# Mutating a minibinder against a Priestia DUF2521 family protein

The target is a DUF2521 family protein from Priestia.

Target sequence: MTVITTFKERRREKEMKYERKVMSGISLEKLYKEMMRYFQPLMFYSTKNNRSVEEGCLDIAVEAFLLGAKYSRFGYYGEQEEKVRARSEKEGKKLVSALFDYLSFWTEDHYELPTGDGLYMLCEAYVDGWWTEGFRFGKKRYALKLS

Starting binder: SEEEQQFFLELRVAFRSPDFGRVFSLSQFRDRFEELPPEDRKQFIEDFQEALDRFGGNFEKLAEAFIEALRRFGLDEDAERAEAAEEAAREAER

This is the structural model for those sequences.
Amino acid sequence: MTVITTFKERRREKEMKYERKVMSGISLEKLYKEMMRYFQPLMFYSTKNNRSVEEGCLDIAVEAFLLGAKYSRFGYYGEQEEKVRARSEKEGKKLVSALFDYLSFWTEDHYELPTGDGLYMLCEAYVDGWWTEGFRFGKKRYALKLS
Amino acid sequence: SEEEQQFFLELRVAFRSPDFGRVFSLSQFRDRFEELPPEDRKQFIEDFQEALDRFGGNFEKLAEAFIEALRRFGLDEDAERAEAAEEAAREAER
């Protein structure tokens, strides 16, 4: 018997199904457009493995979107977006810090790239933007009741 | 296409593990995937969608199905990297 149905495996199947539905709210075109809007200098002045920088930015965007969607039910029940954002602040700060540390590794050698504080502010805005997209999309999905 | 956009988003979600991602490059796979004939790309996506429906909560089985599809469509280097990535993700389980 290849399937030993455990509580852990059942819960993960449910999470994957939900995440796939939420991901339908993300445009790949928008992912790349927003990445370029915030981090275009890093893309032009990165060393030979630009794909690594790109993948990190895309991974954080996906995580921020899912985080916003995770908290969207509070907004569905009437809580203001800024208050809901505060509920996830600790998790959001971890994403910002992870992106900042990752991109800081790639910016040390380029004089035209944002400095530490400036880069951190860009990371905050990028993560917050994707959190907001996920939050708003998640509110719509919550109203439809996931099956 | 929109179908391919959704496919890559689903891959990104399915294989989110940092240990898997450190070894298997989704972007390198994408480059080779896009060189496949359109019929093969469509069939690959359909095969993986079926695996997601059947094995979505089981990382090991999902990774095995992905590796089998990679080999079936001649993406042997990506298959070898995906095997190594699965093993890395298993070792990190501890």

All structures and effects here are computed rather than measured, with each outcome resting on how a structure prediction model scores the interface.

## 1. K61->T

K61->T leaves predicted binding essentially unchanged. Neither lysine nor threonine keeps a steady hold on the target from this spot in helix 5, so the lost charge seems to matter little. The starting design remains the incumbent.

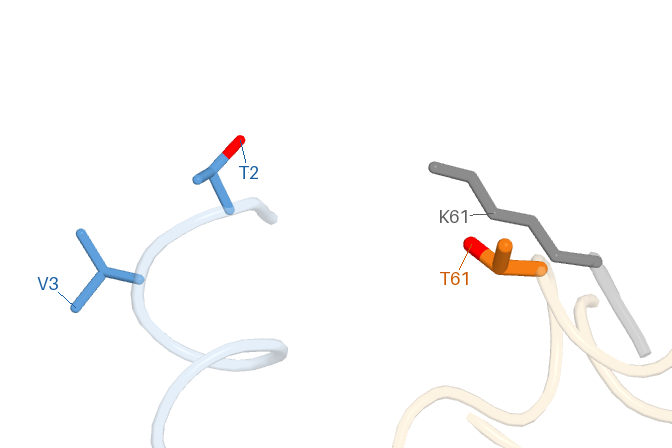
K61->T near target T2 and V3, with the old side chain in gray, the new one in orange and target residues in blue. Each close-up shows one of several predicted models, with close polar atoms joined by dashes; the text follows the consensus of the predictions, so the two can differ.

## 2. Q6->R/F66->L

Q6->R/F66->L is predicted to strengthen binding greatly. In helix 1, Q6 has no lasting contact, whereas the longer arginine hydrogen-bonds to the backbone of target I26 and lies against target L28. Binder V13 and L52 also gain contacts with target R20.

Position 66, in helix 5, stays off the interface with either residue. Arginine is therefore the likelier contributor, though the mutations are not tested separately. This mutant becomes the incumbent.

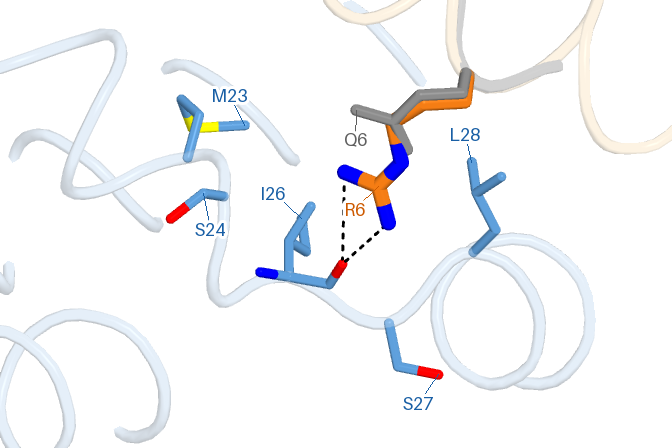
Q6->R beside target M23, S24, I26, S27 and L28, with the old binder laid onto the new pose.

## 3. R6->N/V13->K

R6->N/V13->K is far inferior by the score, and the model cannot place the binder reliably. Asparagine is probably too short to reproduce the contacts of R6 with target I26 and L28. In the incumbent, V13 of helix 1 nestles against target E19, R20 and M23, and a lysine there would bring length and positive charge next to R20. Either change could be responsible, and both are dropped.

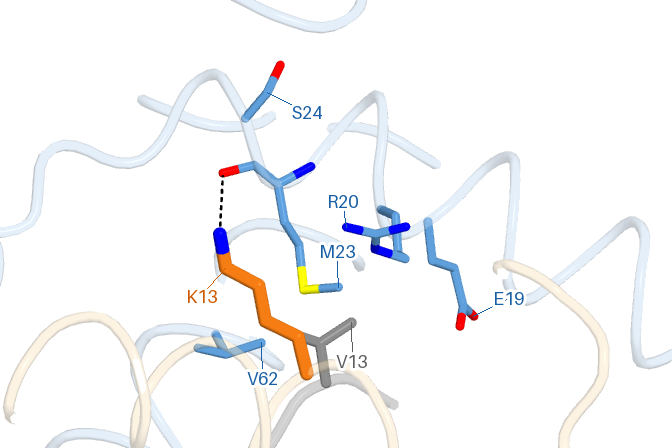
V13->K with target E19, R20, M23, S24 and V62.

## 4. R12->F

R12->F is predicted to destabilize the complex severely, leaving no trustworthy pose. Binder R12, in helix 1, forms salt bridges with target E55 and D59 and packs against L58 and D59. Phenylalanine offers bulk but cannot pair with either carboxylate. As the only mutation, it accounts for the loss, and the incumbent keeps its arginine.

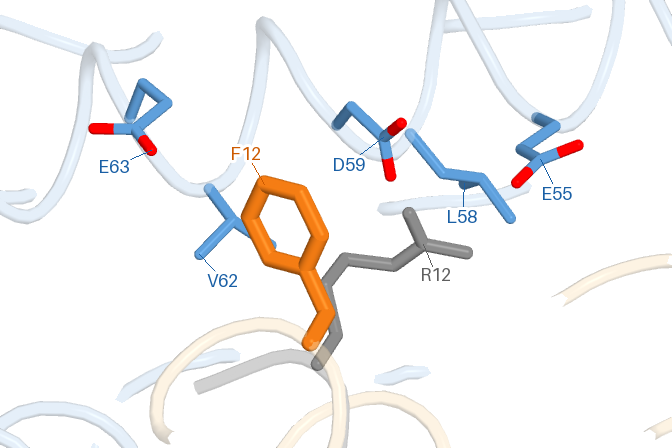
R12->F among target E55, L58, D59, V62 and E63.

## 5. R6->A/E34->F/E93->R

R6->A/E34->F/E93->R underperforms in silico. A6 only grazes target L28 and cannot reach the I26 backbone. F34, in helix 3, gives up the glutamate's salt bridge to target R51, while R93, in helix 6, gives up the one to target R12. Binder L9, V13 and R30 lose packing as well.

Three polar links disappear together, so their individual costs are unknown. The incumbent stands.

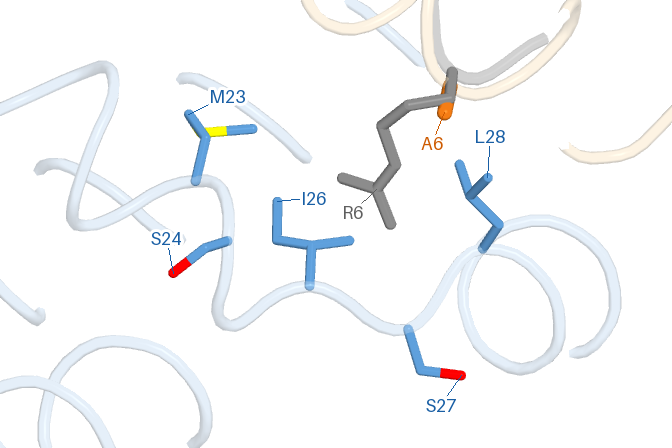
R6->A beside target M23, S24, I26, S27 and L28.

## 6. R12->K/E93->M

Predicted binding is weaker with R12->K/E93->M. Binder K12 still pairs with target D59 but lets go of E55 and L58, suggesting that a single amino group cannot span the site as arginine's broad guanidinium does. M93 packs against target K8 and R12, at the price of a salt bridge.

Binder E2 and D53 pick up contacts, while R6, L9 and V13 each lose some packing. Neither mutation is kept.

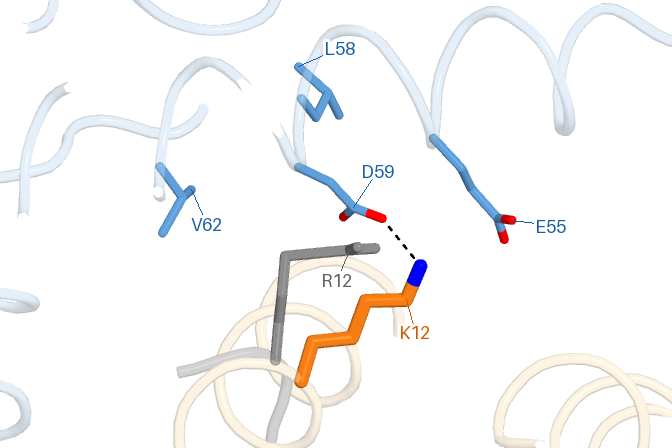
R12->K with target E55, L58, D59 and V62.

## 7. S27->G/Q43->E/E86->L

S27->G/Q43->E/E86->L is predicted to stabilize the complex. In helix 3, S27 rests against target E55, whereas glycine only brushes E55 and R51. Nearby, binder R30 gains a hydrogen bond to target Y32. Positions 43 and 86, in helices 4 and 6, have no persistent target contact before or after.

Removing the serine side chain may let helix 3 settle differently, but no mutant isolates that effect. All three mutations pass into the new incumbent.

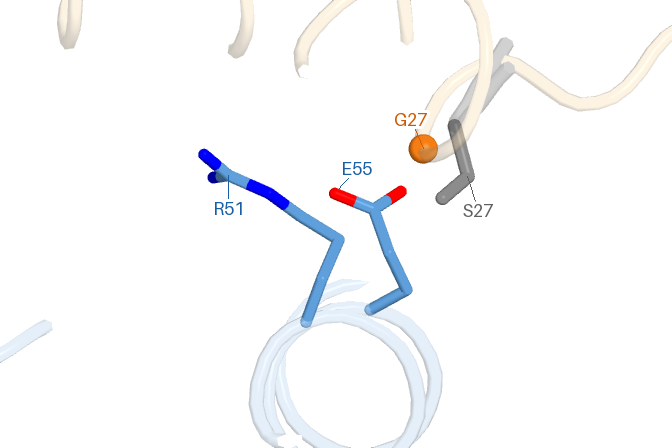
S27->G opposite target R51 and E55.

## 8. R12->I/E34->D/G57->R

R12->I/E34->D/G57->R underperforms badly in silico, with no dependable pose. Isoleucine cannot replace the salt bridges from binder R12 to target E55 and D59. Aspartate retains the charge of E34 but has less reach toward target R51. Loop residue G57 skims target E13, M16 and K17, where an arginine might be crowded.

Given mutant 4, the loss of binder R12 could be enough to explain this. The incumbent is retained.

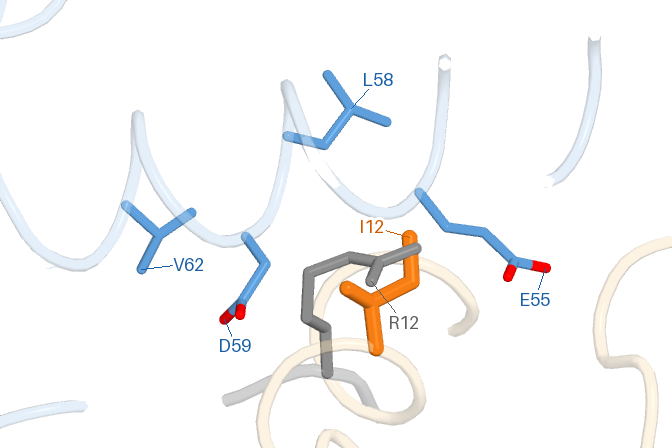
R12->I facing target E55, L58, D59 and V62.

## 9. R16->I/L62->F

R16->I/L62->F is predicted to weaken binding sharply, and the binder's placement becomes uncertain. From the loop after helix 1, R16 bridges target E19 and E63 and leans on L66. Isoleucine could supply only the nonpolar part of that interaction.

L62, in helix 5, makes glancing contact with target M16, and a larger ring might disturb the local packing. The lost salt bridges seem the more likely cause, but both mutations are discarded.

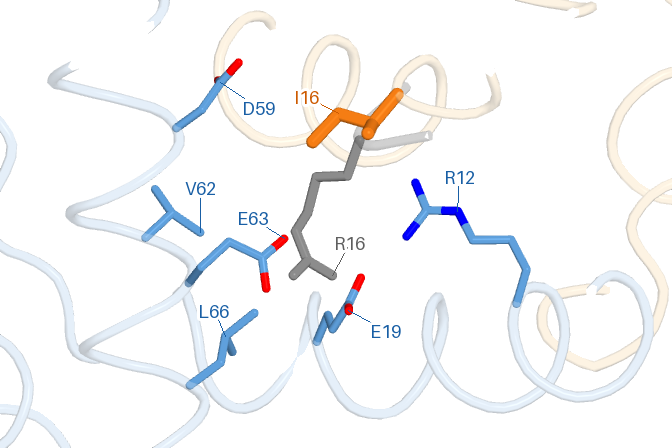
R16->I with target R12, E19, D59, V62, E63 and L66.

## 10. S17->R

S17->R is superior by the score. The serine in this loop has no regular target partner, and the arginine comes close to target R12, a normally repulsive pairing. The hydrogen bond from binder R30 to target Y32 also vanishes. The contacts do not explain the gain, but it belongs to this single mutation, which joins the incumbent.

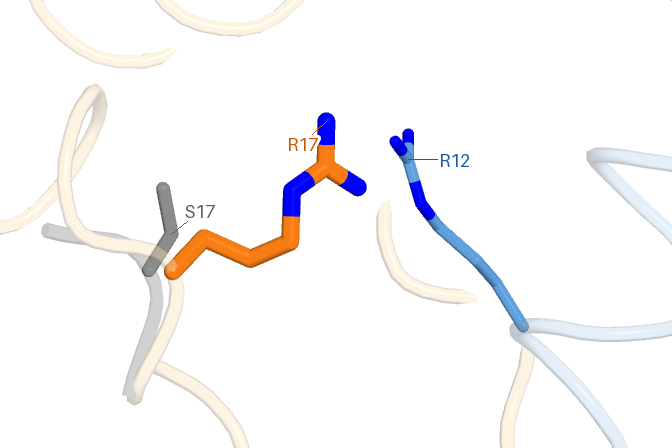
S17->R near target R12.

## 11. P38->E

With P38->E, predicted binding stays about level. Neither residue engages the target from this position in helix 4, and added packing between binder D31 and target R51 brings no clear benefit. The incumbent keeps P38.

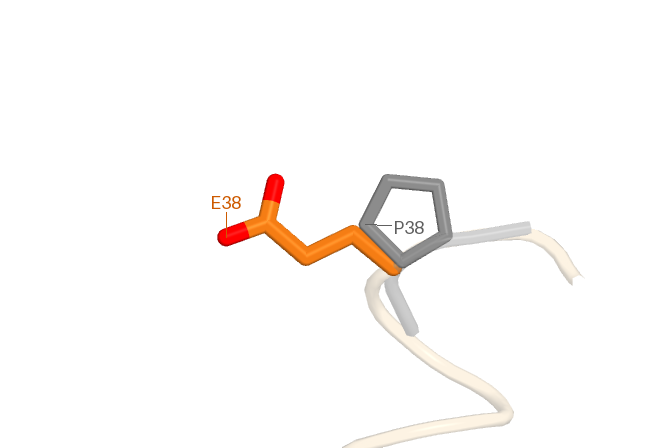
P38->E, with no target residue close enough to be drawn.

## 12. G56->D/N58->W

For G56->D/N58->W, predicted binding is much weaker. Both positions lie in the loop between helices 4 and 5. G56 makes a backbone hydrogen bond to target R20, which aspartate replaces with a salt bridge to R20 and packing against K17. W58 touches target E13, as the asparagine does.

These contacts look reasonable, yet binder L52 loses its packing on R20, and L9 moves from target L31 to L28. The loop may depend on glycine's flexibility or lack room for tryptophan. The incumbent is unchanged.

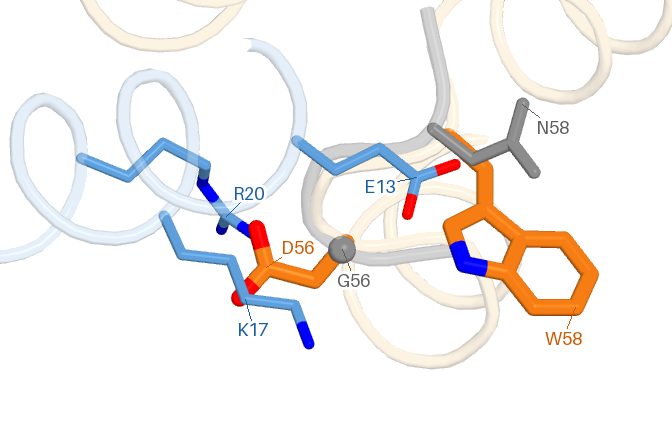
G56->D/N58->W alongside target E13, K17 and R20.

## 13. R12->F/L26->H

R12->F/L26->H is predicted to destabilize the complex greatly. The pose shifts, and binder F12 lies against target M16, E19, R20 and M23, away from the acidic pair that arginine holds. Binder R6 trades the I26 backbone for target Y32 and L58, while Q5 and L9 lose their packing on Y32 and L31.

Position 26, in helix 3, only just reaches target E55 with either residue. As in mutant 4, the phenylalanine is the probable cause, and neither mutation is carried forward.

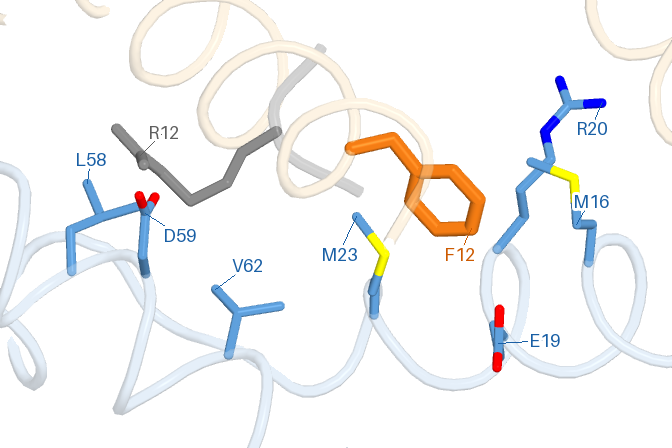
R12->F with target M16, E19, R20, M23, L58, D59 and V62.

## 14. Q5->M/F59->V

Q5->M/F59->V is inferior by the score. In helix 1, Q5 packs against target L28 and Y32, but methionine keeps only Y32. In helix 5, F59 covers target M16, which the smaller valine no longer reaches.

Binder R30 and D31 gain contacts, while L9 and L52 lose packing. Reduced nonpolar contact plausibly explains the decline, although it cannot be pinned on either site. The incumbent stays.

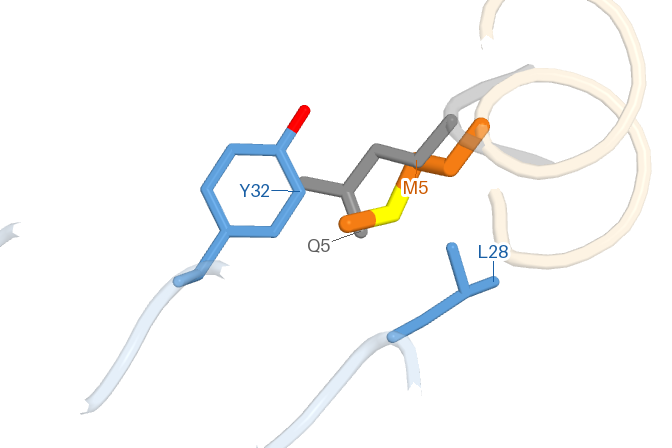
Q5->M beside target L28 and Y32.

## 15. R16->Q/G56->Q

R16->Q/G56->Q is predicted to weaken binding substantially. Binder Q16 hydrogen-bonds to target E19 but forfeits both salt bridges and the contact with L66. Q56 packs against target M16, K17 and R20 and bonds to the K17 backbone, in place of glycine's bond to R20. Binder Q5, L9 and R12 also rearrange their packing.

The outcome echoes mutants 9 and 12, although neither position is ever changed alone. Both mutations are rejected.

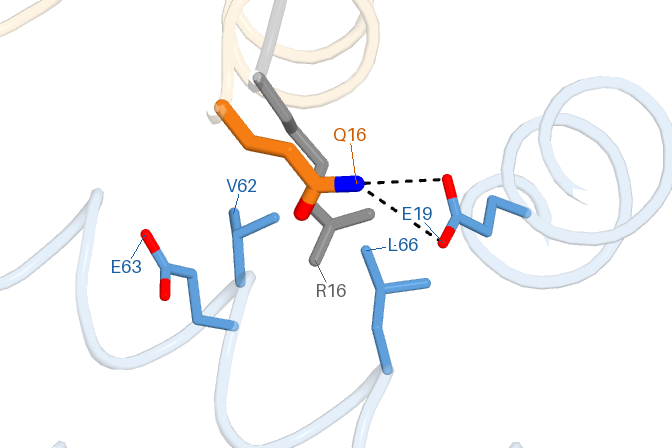
R16->Q with target E19, V62, E63 and L66.

## What this target wants

The best design is mutant 10, which carries Q6->R/S17->R/S27->G/Q43->E/F66->L/E86->L. Its modelled interface is confident, and its predicted binding is far stronger than that of the starting design.

Final binder: SEEEQRFFLELRVAFRRPDFGRVFSLGQFRDRFEELPPEDRKEFIEDFQEALDRFGGNFEKLAEALIEALRRFGLDEDAERAEAALEAAREAER

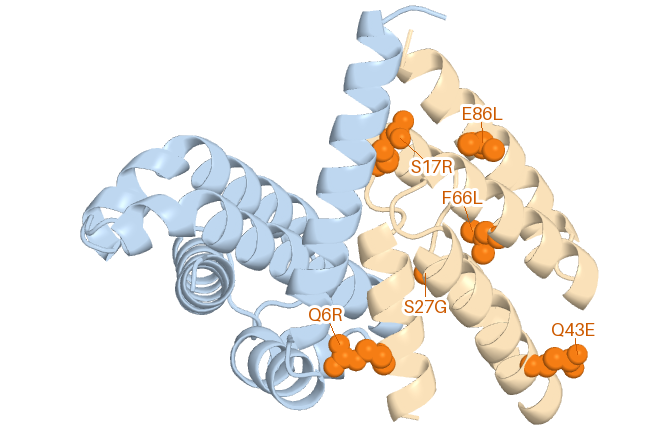
The final complex, with the target in pale blue, the binder in pale orange and side chains that differ from the start as orange spheres.

The predictions favor arginines along binder helix 1 and the following loop. The firmest case is R12, which spans target E55 and D59. R16 pairs with target E19 and E63, and R6 reaches the I26 backbone and L28, though the evidence for both comes from combined mutations. R17 helps for reasons that remain unclear.

Around these, the models favor retaining the packing of binder Q5 and L9 against target L28, Y32 and L31, of compact V13 against M23, and of aromatic F59 against M16. Acidic side chains meet the target's arginines: binder E10 pairs with R20, D31 and E34 with R51, and E93 with R12. The backbones of binder L52 and G56 also hold target R20.

The predictions argue against replacing binder R12, probably even with lysine, and more tentatively against neutralizing R16, shortening R6 or adding a side chain at G56. The substitutions tried at positions 38 and 61, which lack steady target contacts, make little difference.